# Fitting a minibinder to a RidA family protein

The binder covers a surface of a RidA family protein formed by a helix near the N-terminus, the loop and strand that follow it, and a few neighboring residues from later in the chain.

Target sequence: MTLPNARAALADLITRFGVGQRASLATVHSGTGYFAVTPQAPYDASLSVADQTAQLLAKAEARLAEIGSGKDKLLFVAIILADMAGYAEMNEVWDGWVSGVRPPARACFSGALANPALKVEMIMICAVP

Starting sequence of the 73-residue minibinder: NAEEVREEFEEIFEEAKKKLKNATGRNALKYKKEFEEKLEEFEEKMEKIKDPDLEKEFEEELEEIVELYEKIQ

Computed backbone of the complex, before any changes:
């Protein structure tokens, strides 16, 4: 068994952004960042899937910049739709958003989201150099 | 050259401690990355002079940096 040393302990530190009672807005560990992102609160059920996706991606881009990353450094994105009928509409916005970069690995599936006004949520994993 | 290496050691760690004592989550990651870059260059110099007292002091000071960083979190 190898005991940790101070250099290894330094590299293993976790940096947290926006620490709240229930969750952090983002975490970074060993050059990798993690966050989930929703459309802009307060959530608005009258917005289309496209409009909610646009809000979400704008927030995601700001979060990526805040942690020292960028959309060109995304590694994996999980996209959760409240309803798969919105798949094409979401992708139209997504495709425009990633058109200038090489896109991440991606999965998309449907599920109940924590607030009934939400039509989309995403989980993002990124490189942080 | 040994004296210069020890002076650089003290400067690197003194500056790191000052920054971390006033750090928030927003700037802590930046400071950690800057510090790690300086360490990488410094470790090459330290390896060349092979001073075991400096190596022990380096480990002890680095442990203090880790503790300061953990207090920010």
């Amino acid at each position: 068994m190898t005991l940790p040393n101070a250099r290894a302990a330094l590299a293993d530190l976790i940096t947290r952004f926006g620490v709240g009672q229930r969750a952090s807005l983002a975490t970074v560990h060993s050059g990798t960042g993690y966050f989930a992102v929703t459309p802009q609160a307060p959530y608005d059920a009258s917005l289309s899937v496209a409009d909610q996706t646009a809000q979400l991606l704008a927030k995601a881009e700001a979060r990526l910049a805040e942690i020292g990353s960028g959309k060109d450094k995304l590694l994996f994105v999980a996209i959760i739709l409240a309803d798969m009928a919105g798949y094409a509409e979401m992708n139209e916005v997504w495709d425009g958003w990633v058109s200038g970069v090489r896109p991440p690995a991606r999965a998309c599936f449907s599920g109940a989201l924590a607030n009934p006004a939400l039509k989309v949520e995403m989980i993002m994993i990124c490189a942080v150099p | 050259n040994a004296e210069e290496v020890r002076e650089e050691f003290e400067e690197i760690f003194e500056e790191a401690k000052k920054k971390l004592k006033n750090a928030t989550g927003r700037n802590a990651l930046k400071y950690k990355k800057e510090f790690e870059e300086k360490l990488e260059e410094f470790e090459e110099k330290m390896e060349k002079i092979k001073d075991p007292d400096l190596e022990k002091e380096f480990e002890e000071e680095l442990e203090e940096i880790v503790e300061l960083y953990e207090k920010i979190q």

The binder's second and third helices lie against A6, R7, A9 and L10 of the target's helix, continue across its L13 and T15, and reach its V28, E66 and P129. All structures and binding effects described here are computed, and none is measured.

Each step makes one or two mutations in the parent, meaning the best design so far. Mutations always refer to the binder.

## Along the target's N-terminal helix

What happens with L39V and E43K, when both original residues lie against target R7 and E43 forms a salt bridge with it?

The variant is a poorer predicted binder than the parent and cannot be placed reliably on the target. Lysine puts a positive charge beside the arginine, and valine has less reach than leucine, so either could be responsible.

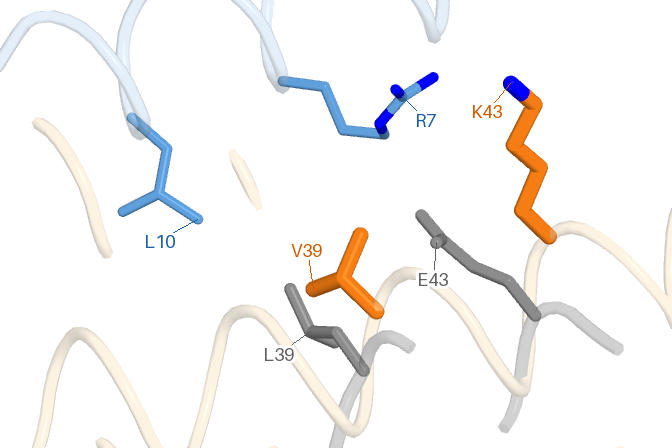
Binder mutations L39V and E43K near target R7 and L10, with old side chains in gray, new ones in orange and target residues in blue. Throughout, dashed lines are the polar contacts of just the one model drawn; the text follows the consensus of the predictions, so the two can differ.

Binder K32 touches target L10 and L13 and hydrogen-bonds to the L10 backbone. What does K32W do?

It is predicted to impair binding severely, and its position on the target becomes uncertain. A rigid indole probably cannot copy lysine, which lays a slender chain along the leucines while offering its amino group to the backbone.

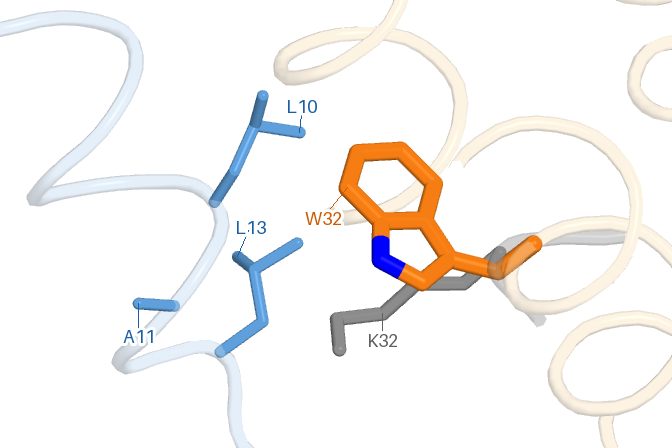
K32W beside target L10, A11 and L13.

How does K32Y fare in place of the same lysine, with its backbone bond and leucine contacts?

This variant is far less likely to bind, by the model, and has no dependable placement either. Tyrosine can donate a hydrogen bond, so the site seems to need more than a donor, perhaps lysine's flexibility or charge. K32 stays.

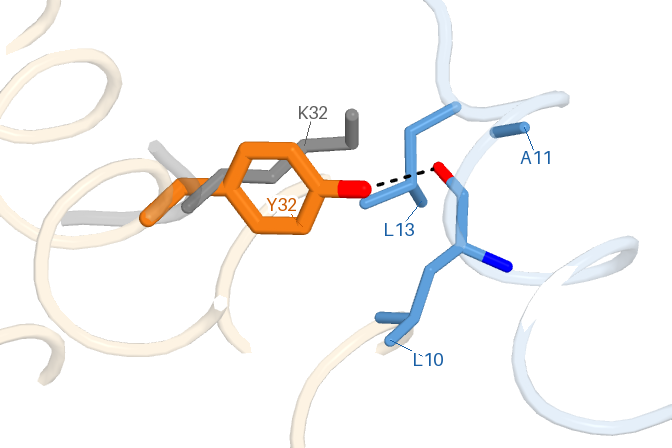
K32Y beside target L10, A11 and L13.

What follows from E36V and L39D, where the glutamate rests on target L10 and the leucine on target R7?

The pair scores below the parent and is dropped, with no trustworthy complex to inspect. Aspartate might seem a natural partner for arginine, but it gives up leucine's nonpolar surface. Both new residues also favor helices less than the old ones, which may contribute.

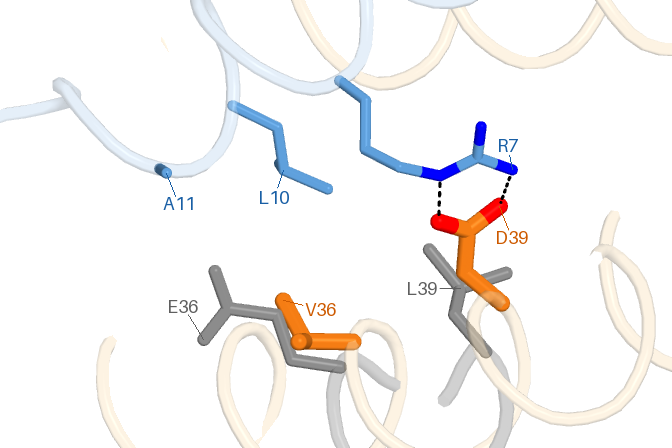
E36V and L39D with target R7, L10 and A11.

## The binder's third helix and its neighbors

Binder Q73, at the end of the chain, lies against target I14 and T15. What is the effect of Q73W?

Predicted binding is essentially unchanged, and the parent is retained. The tryptophan only grazes target I14, T15 and R16, so it probably buries too little of its ring to matter.

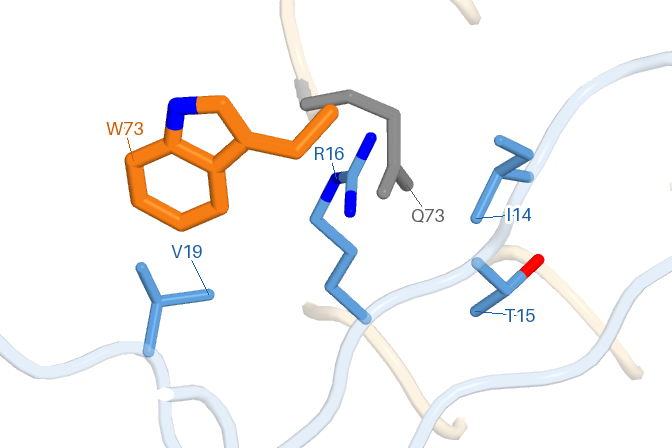
Q73W near target I14, T15, R16 and V19.

What about E40D with E59N, where E40 only brushes target R7 and E59 hydrogen-bonds to the backbone of target A6?

Together they are predicted to improve binding, and this design becomes the parent. Binder D40 makes a salt bridge with R7, while N59 bonds to the backbone of target T2 and touches target L3. The shorter side chains may place their polar groups more suitably, though the step does not separate their contributions.

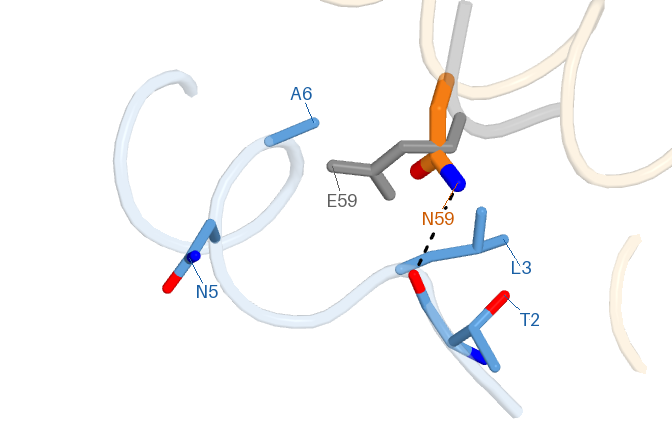
E59N among target T2, L3, N5 and A6.

Binder K33 hydrogen-bonds to the backbone of target P129, while binder Y69 touches target L13 and bonds to target T15. How do K33E and Y69F change things?

The result is a poorer predicted binder and is set aside. E33 hardly reaches P129, and F69 contacts target L10 and L13 but has no hydroxyl for T15. Binder K32 also loses its backbone bond, and binder F58 and N59 leave target L3. These losses may together outweigh a salt bridge gained between binder R26 and target E66, but neither mutation can be singled out.

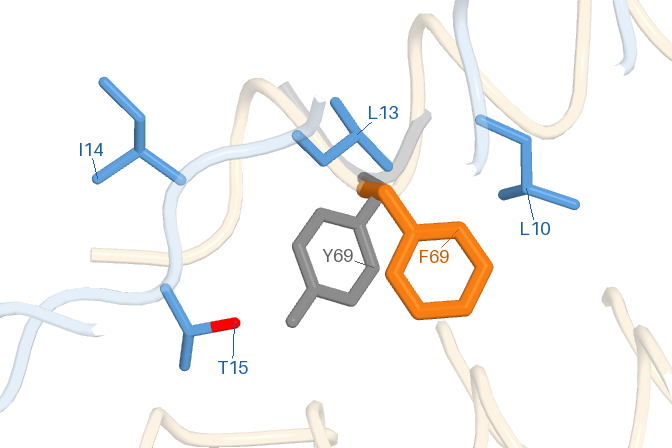
Y69F with target L10, L13, I14 and T15.

What comes of E63D and E70F, given that E63 skims target A6 and E70 leans on target L13?

The design scores far below the parent and finds no convincing position on the target. Phenylalanine looks like a reasonable match for leucine, but its ring may not fit here, or aspartate may weaken the binder's helix.

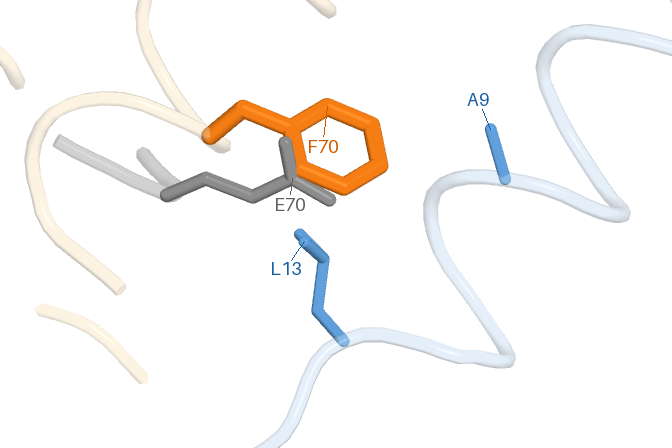
E70F next to target A9 and L13.

## From the target's strand back to its helix

Binder G25 makes only glancing contact with target T15, R16 and F17. What does G25P bring?

The variant is more likely to bind, by the model, and takes over as the parent. P25 sits against F17, giving the aromatic ring a nonpolar partner that glycine could not supply. Proline is often tolerated at the start of a helix and may also stiffen this one. Elsewhere, binder Y69 gains contact with target L10 and gives up its hydrogen bond to T15.

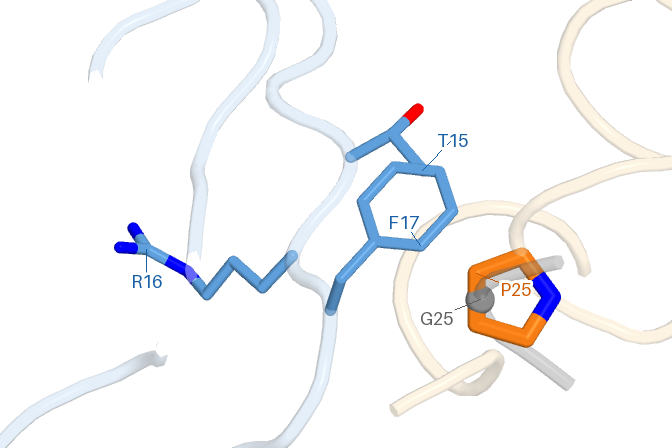
G25P facing target T15, R16 and F17.

How do E36M and E63M perform, replacing one glutamate that lies on target L10 and another that scarcely meets target A6?

They are predicted to diminish binding sharply. M36 touches target R7, L10 and A11, and M63 settles against A6, while binder K32 loses contact with target L13. The added nonpolar contact evidently does not make up for what is lost.

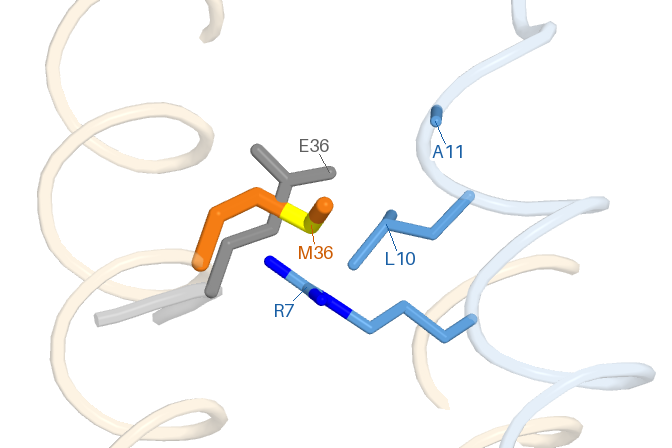
E36M, from the double mutant, with target R7, L10 and A11.

And what if E36M alone replaces the glutamate beside target L10?

This too scores far below the parent, so E36M is enough to cause a large drop. The methionine touches the same residues and adds a backbone hydrogen bond with target R7. However, binder K32 again leaves target L13, binder E43 no longer lies along R7, and binder R26 loses its bond to the backbone of target E66. One possibility is that binder E36, a helical turn from K32, helps hold that lysine in place through its negative charge.

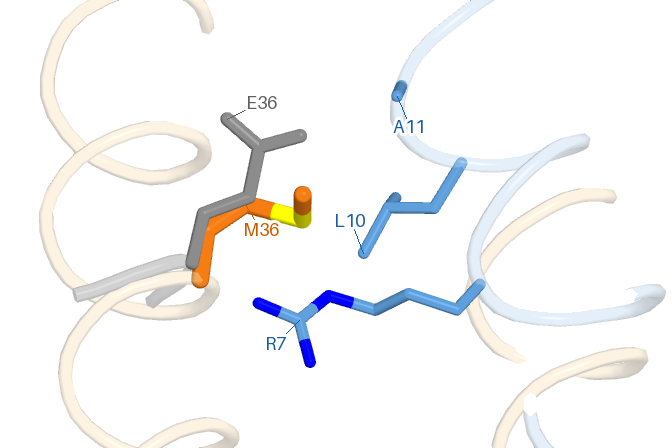
E36M alone, with target R7, L10 and A11.

## The rim and center of the interface

Binder K56 has no lasting contact with the target. What does reversing its charge with K56E do?

The variant scores about level with the parent and is not carried forward. E56 makes no consistent contact either, which probably explains why the charge matters so little.

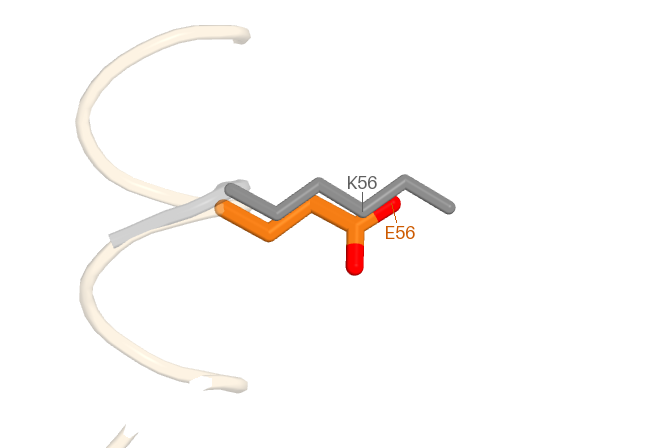
K56E, with no target residue close enough to be drawn.

Binder R26 touches target E66 and bonds to its backbone, and binder L39 lies along target R7. Where do R26M and L39N lead?

They give a much poorer predicted binder whose placement is unresolved. Methionine cannot make arginine's hydrogen bond, and asparagine puts a small polar group where leucine covered R7. Either loss could matter.

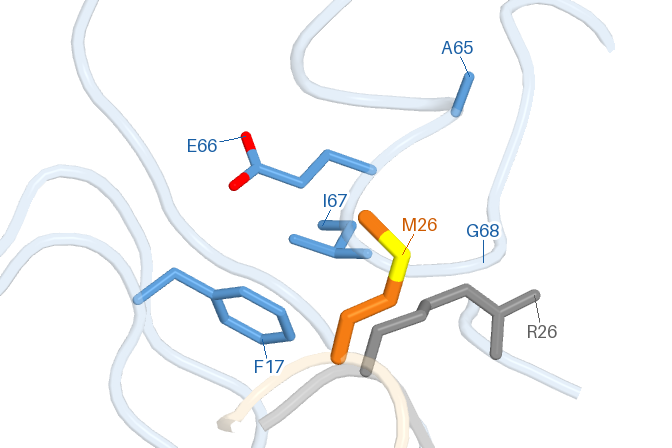
R26M near target F17, E66 and I67.

What happens when L39I and L62S replace two leucines that flank target R7, with L62 also touching target A6?

Binding is predicted to be greatly impaired, and no reliable arrangement emerges. Serine removes most of a central nonpolar side chain, a plausible cause. Isoleucine keeps leucine's greasiness but branches closer to the backbone, so it may share the blame.

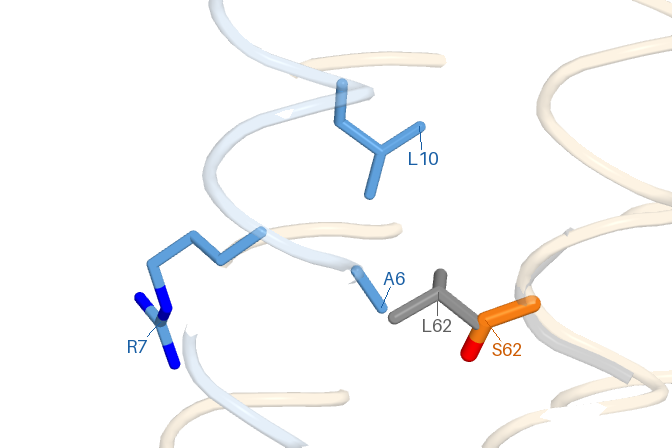
L62S opposite target A6, R7 and L10.

How does L39N fare alongside Q73V, where L39 contacts target R7 and Q73 now just brushes target R16 and V19?

By the model, this design is much less likely to bind, and its contacts cannot be read with confidence. Every variant replacing L39 has scored below its parent, which suggests that leucine suits the site, although each also carried another mutation.

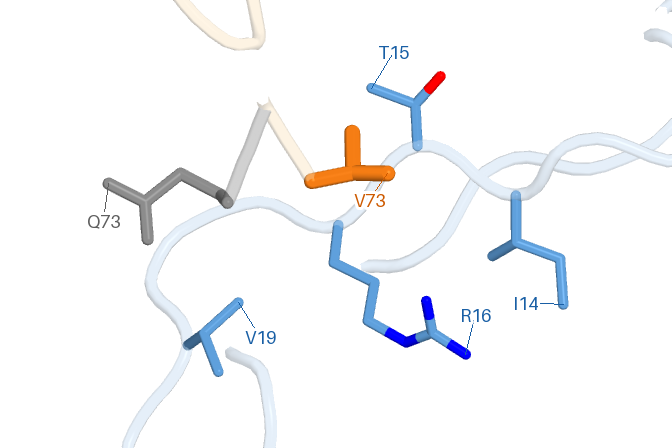
Q73V near target I14, T15, R16 and V19.

Binder F35 rests on target L10, and binder D40 forms a salt bridge with target R7. What is the result of F35L with D40W?

The pair is predicted to diminish binding, so the parent stands. L35 still meets L10, and W40 lies against R7 without pairing with its charge. Binder L62 shifts from R7 to L10, and binder V66 loses target A9 and L10. The missing salt bridge and altered packing may cost more than is gained by new contacts from binder E36 to the target's A11 backbone and from binder F58 to target A6.

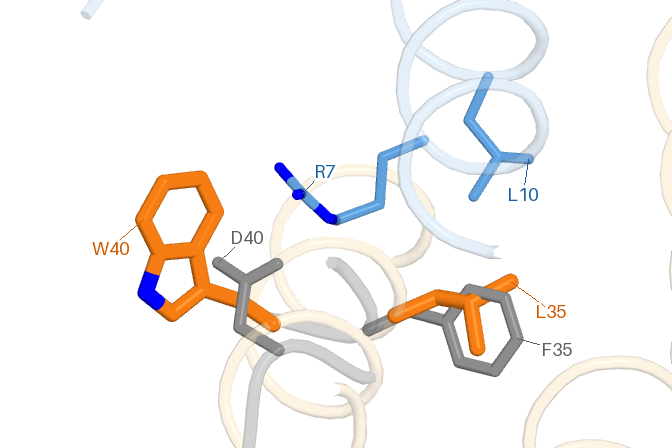
F35L and D40W with target R7 and L10.

## Around the target's strands and neighboring helix

What do R26L and Y69F do together, when R26 touches target E66 and bonds to its backbone, and Y69 lies on target L10 and L13?

They are predicted to boost binding, and both pass into the new parent. L26 finds a nonpolar partner in target I67 and F69 keeps both leucine contacts, although binder L29 loses touch with target F17. Y69F was earlier part of a poorer design, but here the tyrosine has already lost its bond to target T15, so removing the hydroxyl may cost little. The accompanying mutation also differs, so the credit cannot be divided.

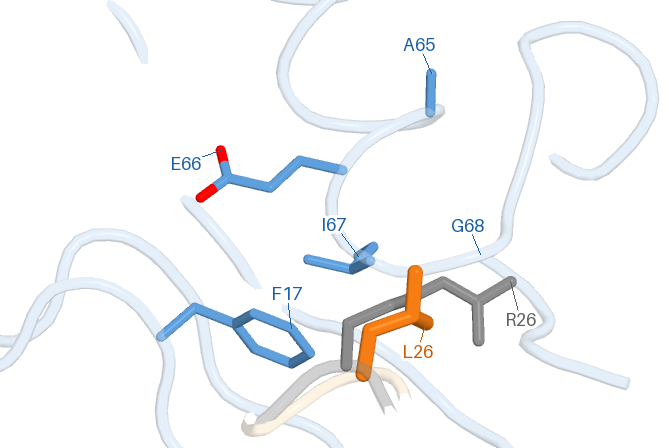
R26L near target F17, E66 and I67.

Binder L29 contacts target T15 and V28, and binder M46 contacts target L3. How do L29F and M46I compare?

The variant scores far below the parent and is discarded. F29 keeps the leucine's partners and adds target F17 and V128, but binder P25 loses F17 and binder L26 loses target I67. I46 has no stable contact with the target. The larger ring may crowd out its neighbors, and isoleucine may be too short to reach L3.

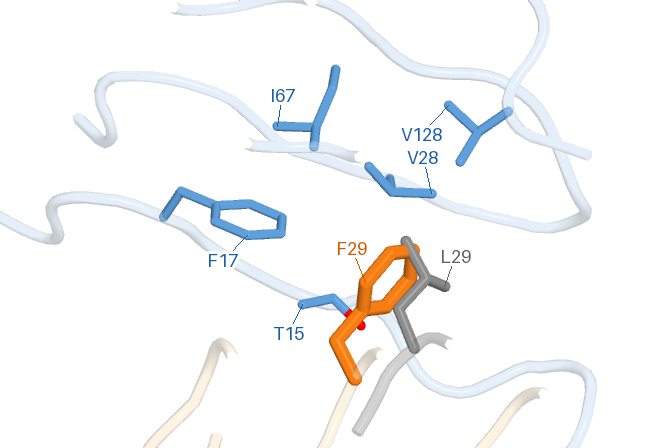
L29F among target T15, F17, V28, I67 and V128.

## The whole interface

The best design carries G25P, R26L, E40D, E59N and Y69F. It is a far better predicted binder than the starting design, and its interface is modelled with confidence.

Final sequence: NAEEVREEFEEIFEEAKKKLKNATPLNALKYKKEFEEKLDEFEEKMEKIKDPDLEKEFNEELEEIVELFEKIQ

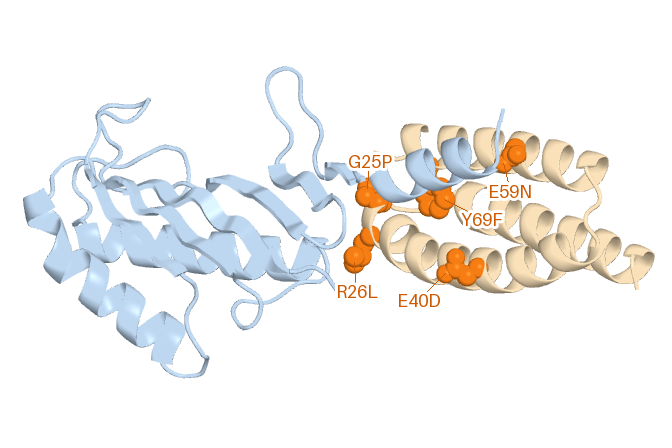
The final complex, with the target in pale blue, the binder in pale orange and side chains that differ from the start as orange spheres.

The predictions favor a binder that surrounds the target's N-terminal helix with both charged and nonpolar side chains. Target R7 is best served by acids at binder positions 40 and 43, with leucines at 39 and 62 alongside. Target L10 and L13 are covered by binder F35, V66 and F69, together with K32, E36 and E70. Single mutations give the clearest support for keeping lysine at 32, where it bonds to the target's backbone, and glutamate at 36.

At one end of the interface, the favored design uses a short amide, N59, to bond to the backbone of target M1 and L3, while binder M46 and F58 cover the L3 side chain. At the other, it uses nonpolar residues of modest size: P25 on target F17, L26 on target I67, and L29 on target T15 and V28. Of the retained mutations, only G25P shows its predicted benefit in isolation.

The predictions argue against aromatic rings at binder position 32 and methionine at 36. Less directly, since the mutations came in pairs, they discourage replacing L39 or L62, removing the acids near target R7, and putting phenylalanine at 29 or 70. On this surface, they favor new contacts that leave the neighboring side chains on their partners.